Biochemist: The target is (3R)-hydroxymyristoyl-ACP dehydratase from an unclassified Psychromonas.

Its sequence is: MNNNIDLHKPLLVKQSVSENEATLVLKIEDNIAYFSGHFDENPILAGVVQLDWAIYYANKFFACGDVFLGMEVIKFQQPILPNTEIILTLRWQEDKQKLYFDYSDSEQVKYASGRIKLKAEQSDI

The starting minibinder is: NEEEISVEEAKRILKRIAKKYEESKNEILKRIVRFFVSIPIVKASISKKEFKGFEFRVLVIETKDGEILEFWIDKKGGLLNFKVN

Co-folded model of the target and the binder:
Amino acid sequence: MNNNIDLHKPLLVKQSVSENEATLVLKIEDNIAYFSGHFDENPILAGVVQLDWAIYYANKFFACGDVFLGMEVIKFQQPILPNTEIILTLRWQEDKQKLYFDYSDSEQVKYASGRIKLKAEQSDI
Amino acid sequence: NEEEISVEEAKRILKRIAKKYEESKNEILKRIVRFFVSIPIVKASISKKEFKGFEFRVLVIETKDGEILEFWIDKKGGLLNFKVN
């Protein structure tokens, strides 16, 4: 492991992407910068970072906005810890401008899920 | 277990959490955090939760829209996690 690299994203191991849906296998390495100071003896991935990553990948694969307007039905059932392999499932619902996300693992353990309301920047230029 | 706190104190806690992110170059993350700081709060409390033998402080707020938000926080006011019903 290289402790000199400031990493703000997980390792993307696999992806399966369609027009409005994606399934991503992520390795949550222990050198991710968001673990530093969060927390000294119990590193846990912050919930706001989990939302940020869902939006980041959605913007990478879908024609969706990146302006966070709010969320619905957010559940964080278990903390995501370093060295966890996570399956992030995304679905963009264009007519409602909502991003559905689910963080689970291969044994179907649920970590987090919800719906994020997004809009594009005002950019009809 | 659960101790009621003033809305003003809850807002101060959320603003301290938000300061951790103010210098970030990640604009999406900053927008997420600013959204949480600006939620109208009706009621707030501090409770405790345990995970794998470690105890965390939890800020629990009830919003004007009737939602319950839980913010898991460390001793320094950093945000661990949150829950929305």

Structural biologist: Every structure and change in binding here is predicted, not measured.

Biochemist: Is the Phe36 to Glu variant worth synthesizing for tighter binding?

Structural biologist: No, it is predicted to bind far worse. Phe36, in the binder's second helix, rests against target Val48 and Met71, and with Glu there is no reliable model of the complex. Burying a charge against those nonpolar side chains is probably costly.

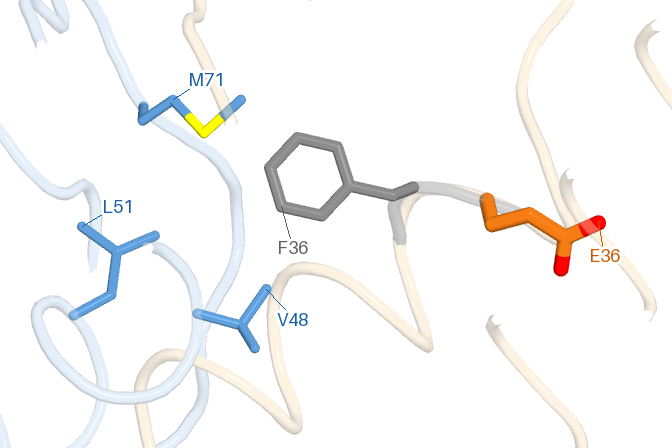
Phe36 (gray) to Glu (orange), overlaid on the parent pose, with target Val48, Leu51 and Met71 in blue. In every panel, a dashed line is a polar contact in that particular model; the text follows the consensus of the predictions, so the two can differ.

Biochemist: What's the effect of Tyr21 to Val with Gly78 to Ile?

Structural biologist: Strongly negative, by prediction. In the parent, Tyr21 of the first helix contacts target Val48, and loop residue Gly78 grazes target Phe39. The variant cannot be placed with confidence, and either substitution could be responsible.

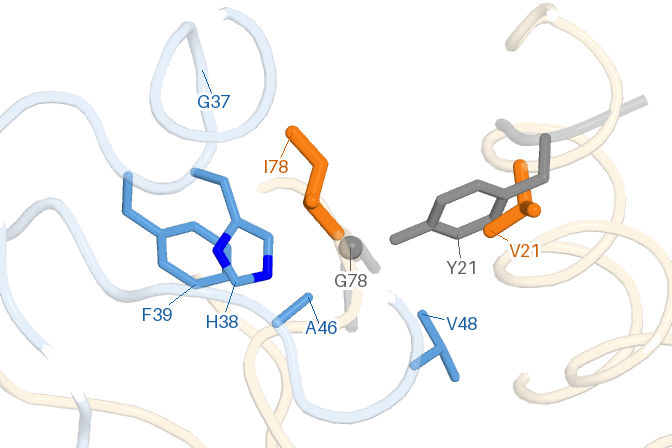
Tyr21 to Val and Gly78 to Ile, overlaid on the parent pose, with target His38, Phe39 and Val48.

Biochemist: Will the target be bound less tightly after Leu80 to Val?

Structural biologist: No, predicted binding is about equal. Leu80, in the binder's fourth strand, touches target His38, Phe39 and Ile44. Of these, Val keeps only Ile44, but a new backbone hydrogen bond with target Gly47 may compensate. The parent sequence keeps Leu.

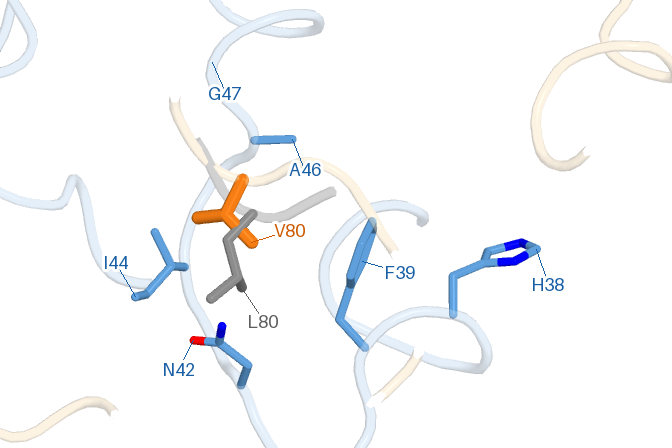
Leu80 to Val, with target His38, Phe39, Ile44 and Gly47.

Biochemist: Does Lys52 to Arg disrupt association with the target?

Structural biologist: No, modelled association is essentially unaffected, and Lys stays. This binder loop position keeps its charge while its contact with target Leu81 becomes marginal, and binder Phe56 picks up target Phe39.

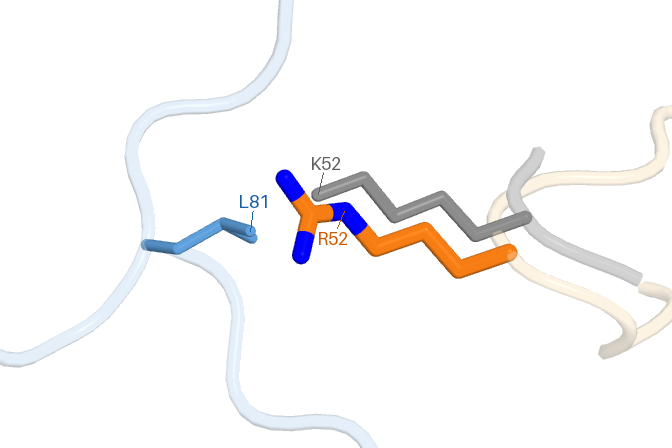
Lys52 to Arg, with target Leu81.

Biochemist: What happens when the binder carries Leu80 to Ala?

Structural biologist: Binding is expected to stay level. Ala gives up the packing against target His38, Phe39 and Ile44, while the binder shifts and makes the backbone hydrogen bond to target Gly47. As with Val, side-chain bulk seems dispensable here. The parent sequence is unchanged.

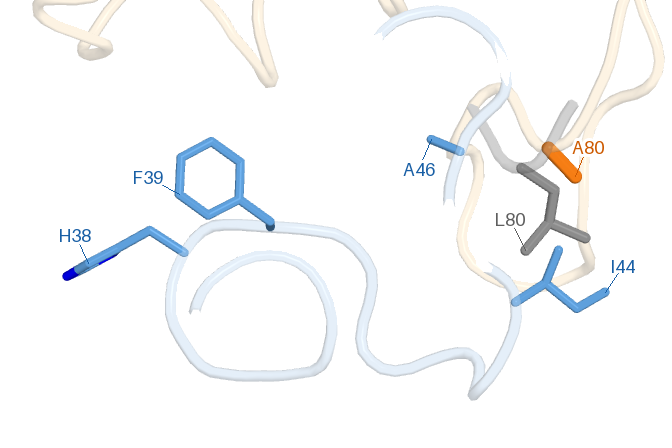
Leu80 to Ala, with target His38, Phe39, Ile44 and Ala46.

Biochemist: Is a variant with Phe35 to Glu and Phe54 to His worth making?

Structural biologist: No, its predicted binding is far worse. Phe35, in the second helix, lies across the target strand from Phe68 to Met71, and Phe54, in the second strand, meets target Asn42. No convincing complex emerges for the variant. Trading a ring for a charge at 35 is a plausible cause, though the two effects aren't separated.

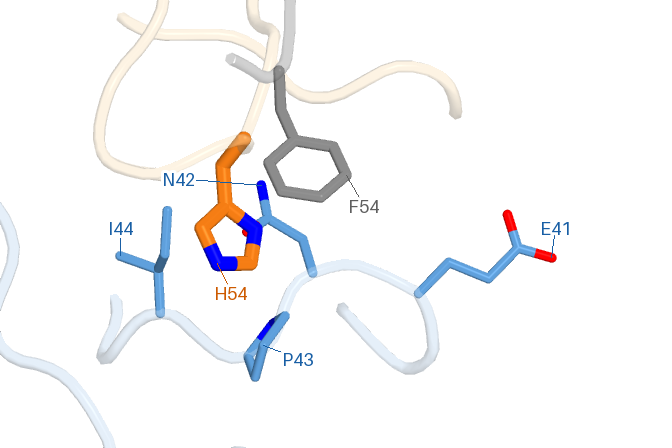
Phe54 to His, with target Glu41, Asn42, Pro43 and Ile44.

Biochemist: How does Asn26 to His affect binding?

Structural biologist: Negatively, in the prediction. Asn26, in a binder loop, hydrogen-bonds to target Asp52. His instead bonds to target Tyr34 and leans on target His8, while binder Leu79 loses its backbone hydrogen bond to target His38. The new contacts apparently don't repay the losses.

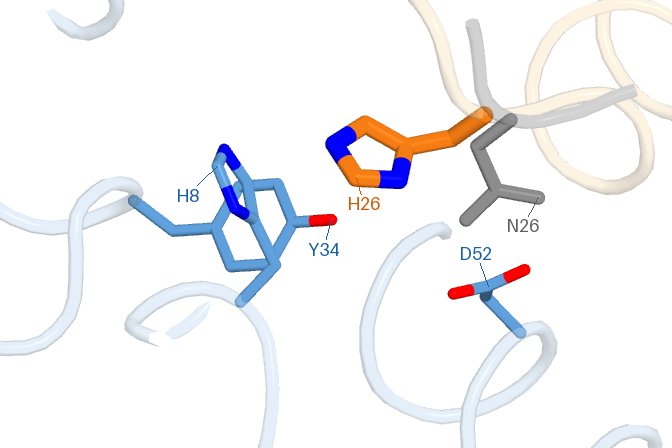
Asn26 to His, with target His8, Tyr34 and Asp52.

Biochemist: Is the target held less tightly after Phe35 to Ala?

Structural biologist: Yes, much less tightly in the model. Ala makes no lasting contact where the ring covers target Phe68 to Met71. The binder shifts, and its Asn26 loses the hydrogen bond to target Asp52. This single substitution suggests that the ring anchors the helix.

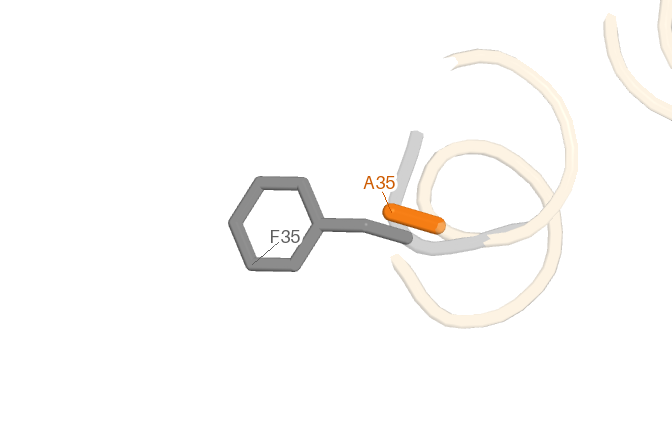
Phe35 to Ala, with the parent overlaid on the new pose and no target residue near enough to draw.

Biochemist: Does Leu29 to Ser disrupt association?

Structural biologist: Yes, association is predicted to weaken. Leu29, in the second helix, fits against target Tyr34, Val48 and Asp52, whereas Ser reaches only Val48. A small polar side chain probably leaves that space underfilled. The starting design remains the parent sequence.

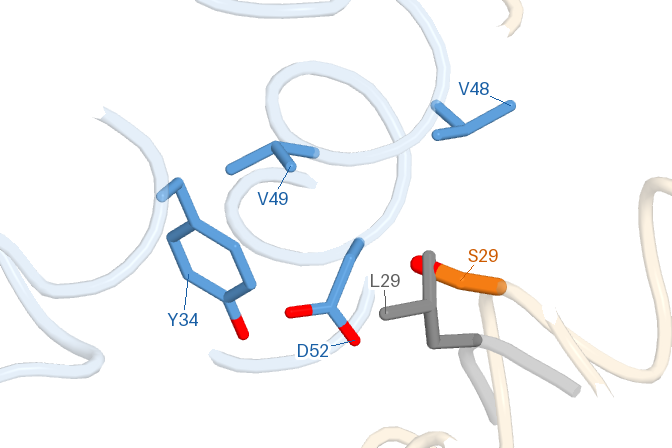
Leu29 to Ser, with target Tyr34, Val48, Val49 and Asp52.

Biochemist: What happens with Phe35 to Tyr and Lys83 to Asp together?

Structural biologist: Predicted binding improves, and both enter the parent sequence. Tyr keeps a ring against target Phe68, Leu69 and Gly70, though not Met71. In the fourth strand, Asp83 skims target Ile74 and Phe76 as Lys does, and also approaches target Lys75, where a negative charge may suit better. Binder Arg31 also gains bonds to target Asp66. Neither substitution can be credited alone.

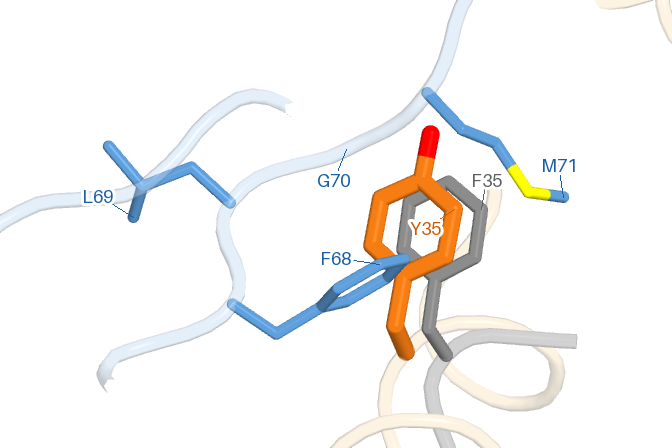
Phe35 to Tyr, with target Phe68, Leu69, Gly70 and Met71.

Biochemist: Would Arg31 to Gln be worth synthesizing?

Structural biologist: Likely yes: it is predicted to bind better, and is carried forward. Arg31, in the second helix, forms salt bridges with target Asp66 and Glu121. Gln gives those up but keeps the hydrogen bond to the Asp66 backbone, adds one to the backbone of target Phe68, and nestles against that residue. Its neutral amide may suit the backbone here better than a long, charged side chain does.

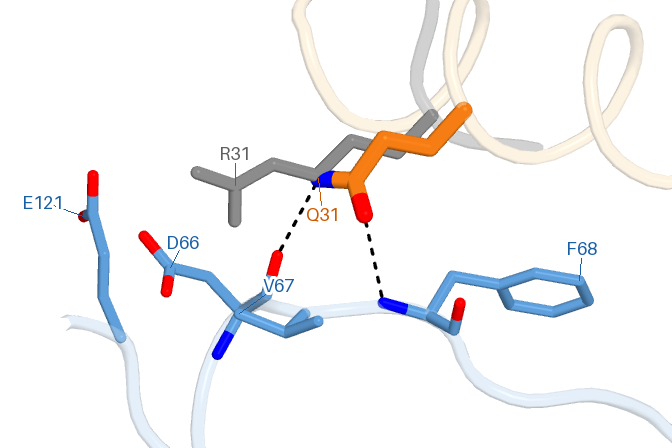
Arg31 to Gln, with target Asp66, Phe68 and Glu121.

Biochemist: What's the effect of Ile32 to Lys with Phe36 to Leu?

Structural biologist: The computed effect is strongly negative. In the parent's second helix, Ile32 sits against target Val48, Leu51 and Phe68, and Phe36 against target Val48 and Met71. The variant has no dependable bound arrangement. Lys probably fits this hydrophobic patch poorly, though losing the ring could also contribute.

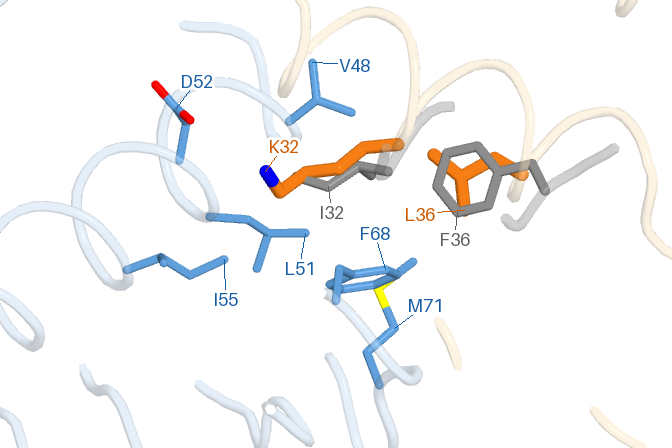
Ile32 to Lys and Phe36 to Leu, with target Val48, Leu51, Phe68 and Met71.

Biochemist: Will binding be looser after Gly78 to Asn?

Structural biologist: No, it is expected to be tighter, and Asn joins the parent sequence. Gly only brushes target Phe39, while Asn settles against both His38 and Phe39. A modest side chain seems to fill a gap between the binder and target loops.

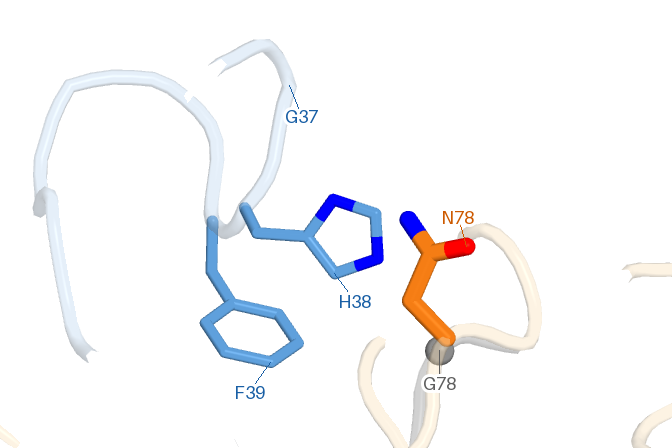
Gly78 to Asn, with target Gly37, His38 and Phe39.

Biochemist: Does Lys76 to Met disrupt association?

Structural biologist: Yes, severely, according to the prediction. Lys76, in the same binder loop, forms a salt bridge with target Asp40. Met finds no stable partner, and binder Leu80 loses touch with target Ile44. Since Met is similar in size, the charge is probably what matters.

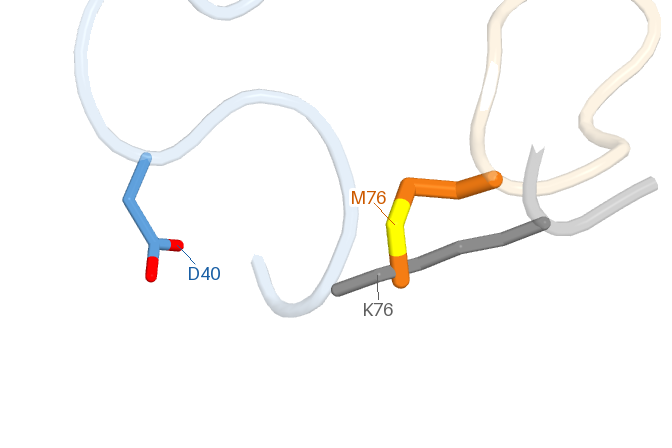
Lys76 to Met, with target Asp40.

Biochemist: What happens to binding with Asp74 to Tyr?

Structural biologist: It is predicted to deteriorate sharply. Asp74, in the binder's third strand, contacts target Phe39. Tyr keeps that contact and hydrogen-bonds to target Asn42, but the binder shifts, parting its Lys76 from target Asp40 and its Asn78 from target Phe39. The bulky ring seems to gain contacts at its neighbors' expense.

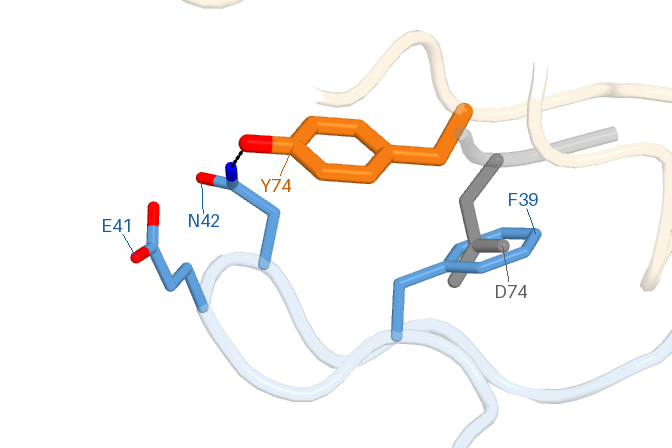
Asp74 to Tyr, with the parent overlaid on the new pose, beside target Phe39, Glu41 and Asn42.

Biochemist: Is Gln31 to Met with Ile32 to Phe worth making?

Structural biologist: No, modelled binding is far worse. Met cannot make Gln's hydrogen bonds to the target backbone and hardly reaches target Phe68. Phe32 keeps target Phe68 but exchanges target Val48 and Leu51 for Met71. Lost hydrogen bonds, excess bulk or both could be responsible, and neither substitution is kept.

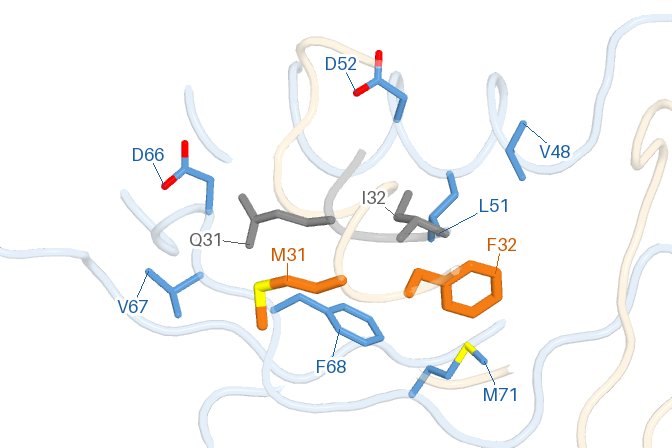
Gln31 to Met and Ile32 to Phe, with target Val48, Leu51, Asp66, Phe68 and Met71.

Biochemist: Which design comes out best overall?

Structural biologist: The one carrying Arg31 to Gln, Phe35 to Tyr, Gly78 to Asn and Lys83 to Asp. It is predicted to bind far better than the start, with a confidently modelled interface.

Its sequence is: NEEEISVEEAKRILKRIAKKYEESKNEILKQIVRYFVSIPIVKASISKKEFKGFEFRVLVIETKDGEILEFWIDKKGNLLNFDVN

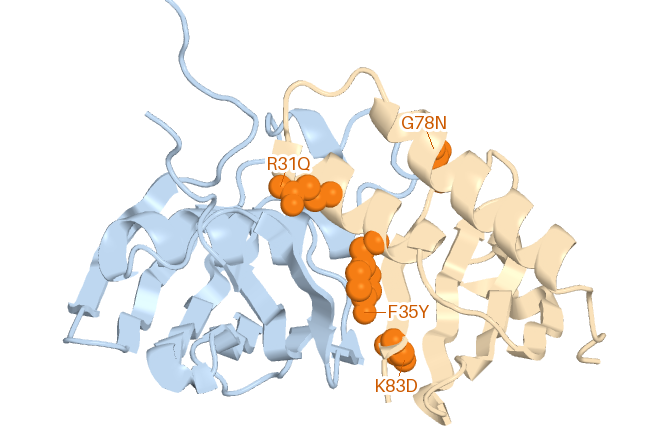
The final complex, with the target pale blue, the binder pale orange and the substituted side chains as orange spheres.

Biochemist: So what does this target want from a binder?

Structural biologist: The predictions favor a hydrophobic helix face over target Val48, Leu51, Phe68 and Met71, with Leu at binder position 29, Ile at 32 and aromatic rings at 35 and 36. Amides flank it: Asn26 bonds to target Asp52, and Gln31 to the target backbone. Along the target loop from His38 to Asp40, they favor a compact residue at binder position 74, a positive charge at 76 and Asn at 78.

In the binder's fourth strand, Phe82 adds hydrophobic packing and Val84 pairs its backbone with target Ile74, though neither is varied. Asp83 may complement target Lys75, and position 80 tolerates smaller side chains. The predictions argue against putting charges on the hydrophobic face, shrinking 29 or 35, neutralizing 76, or adding bulk that displaces existing contacts.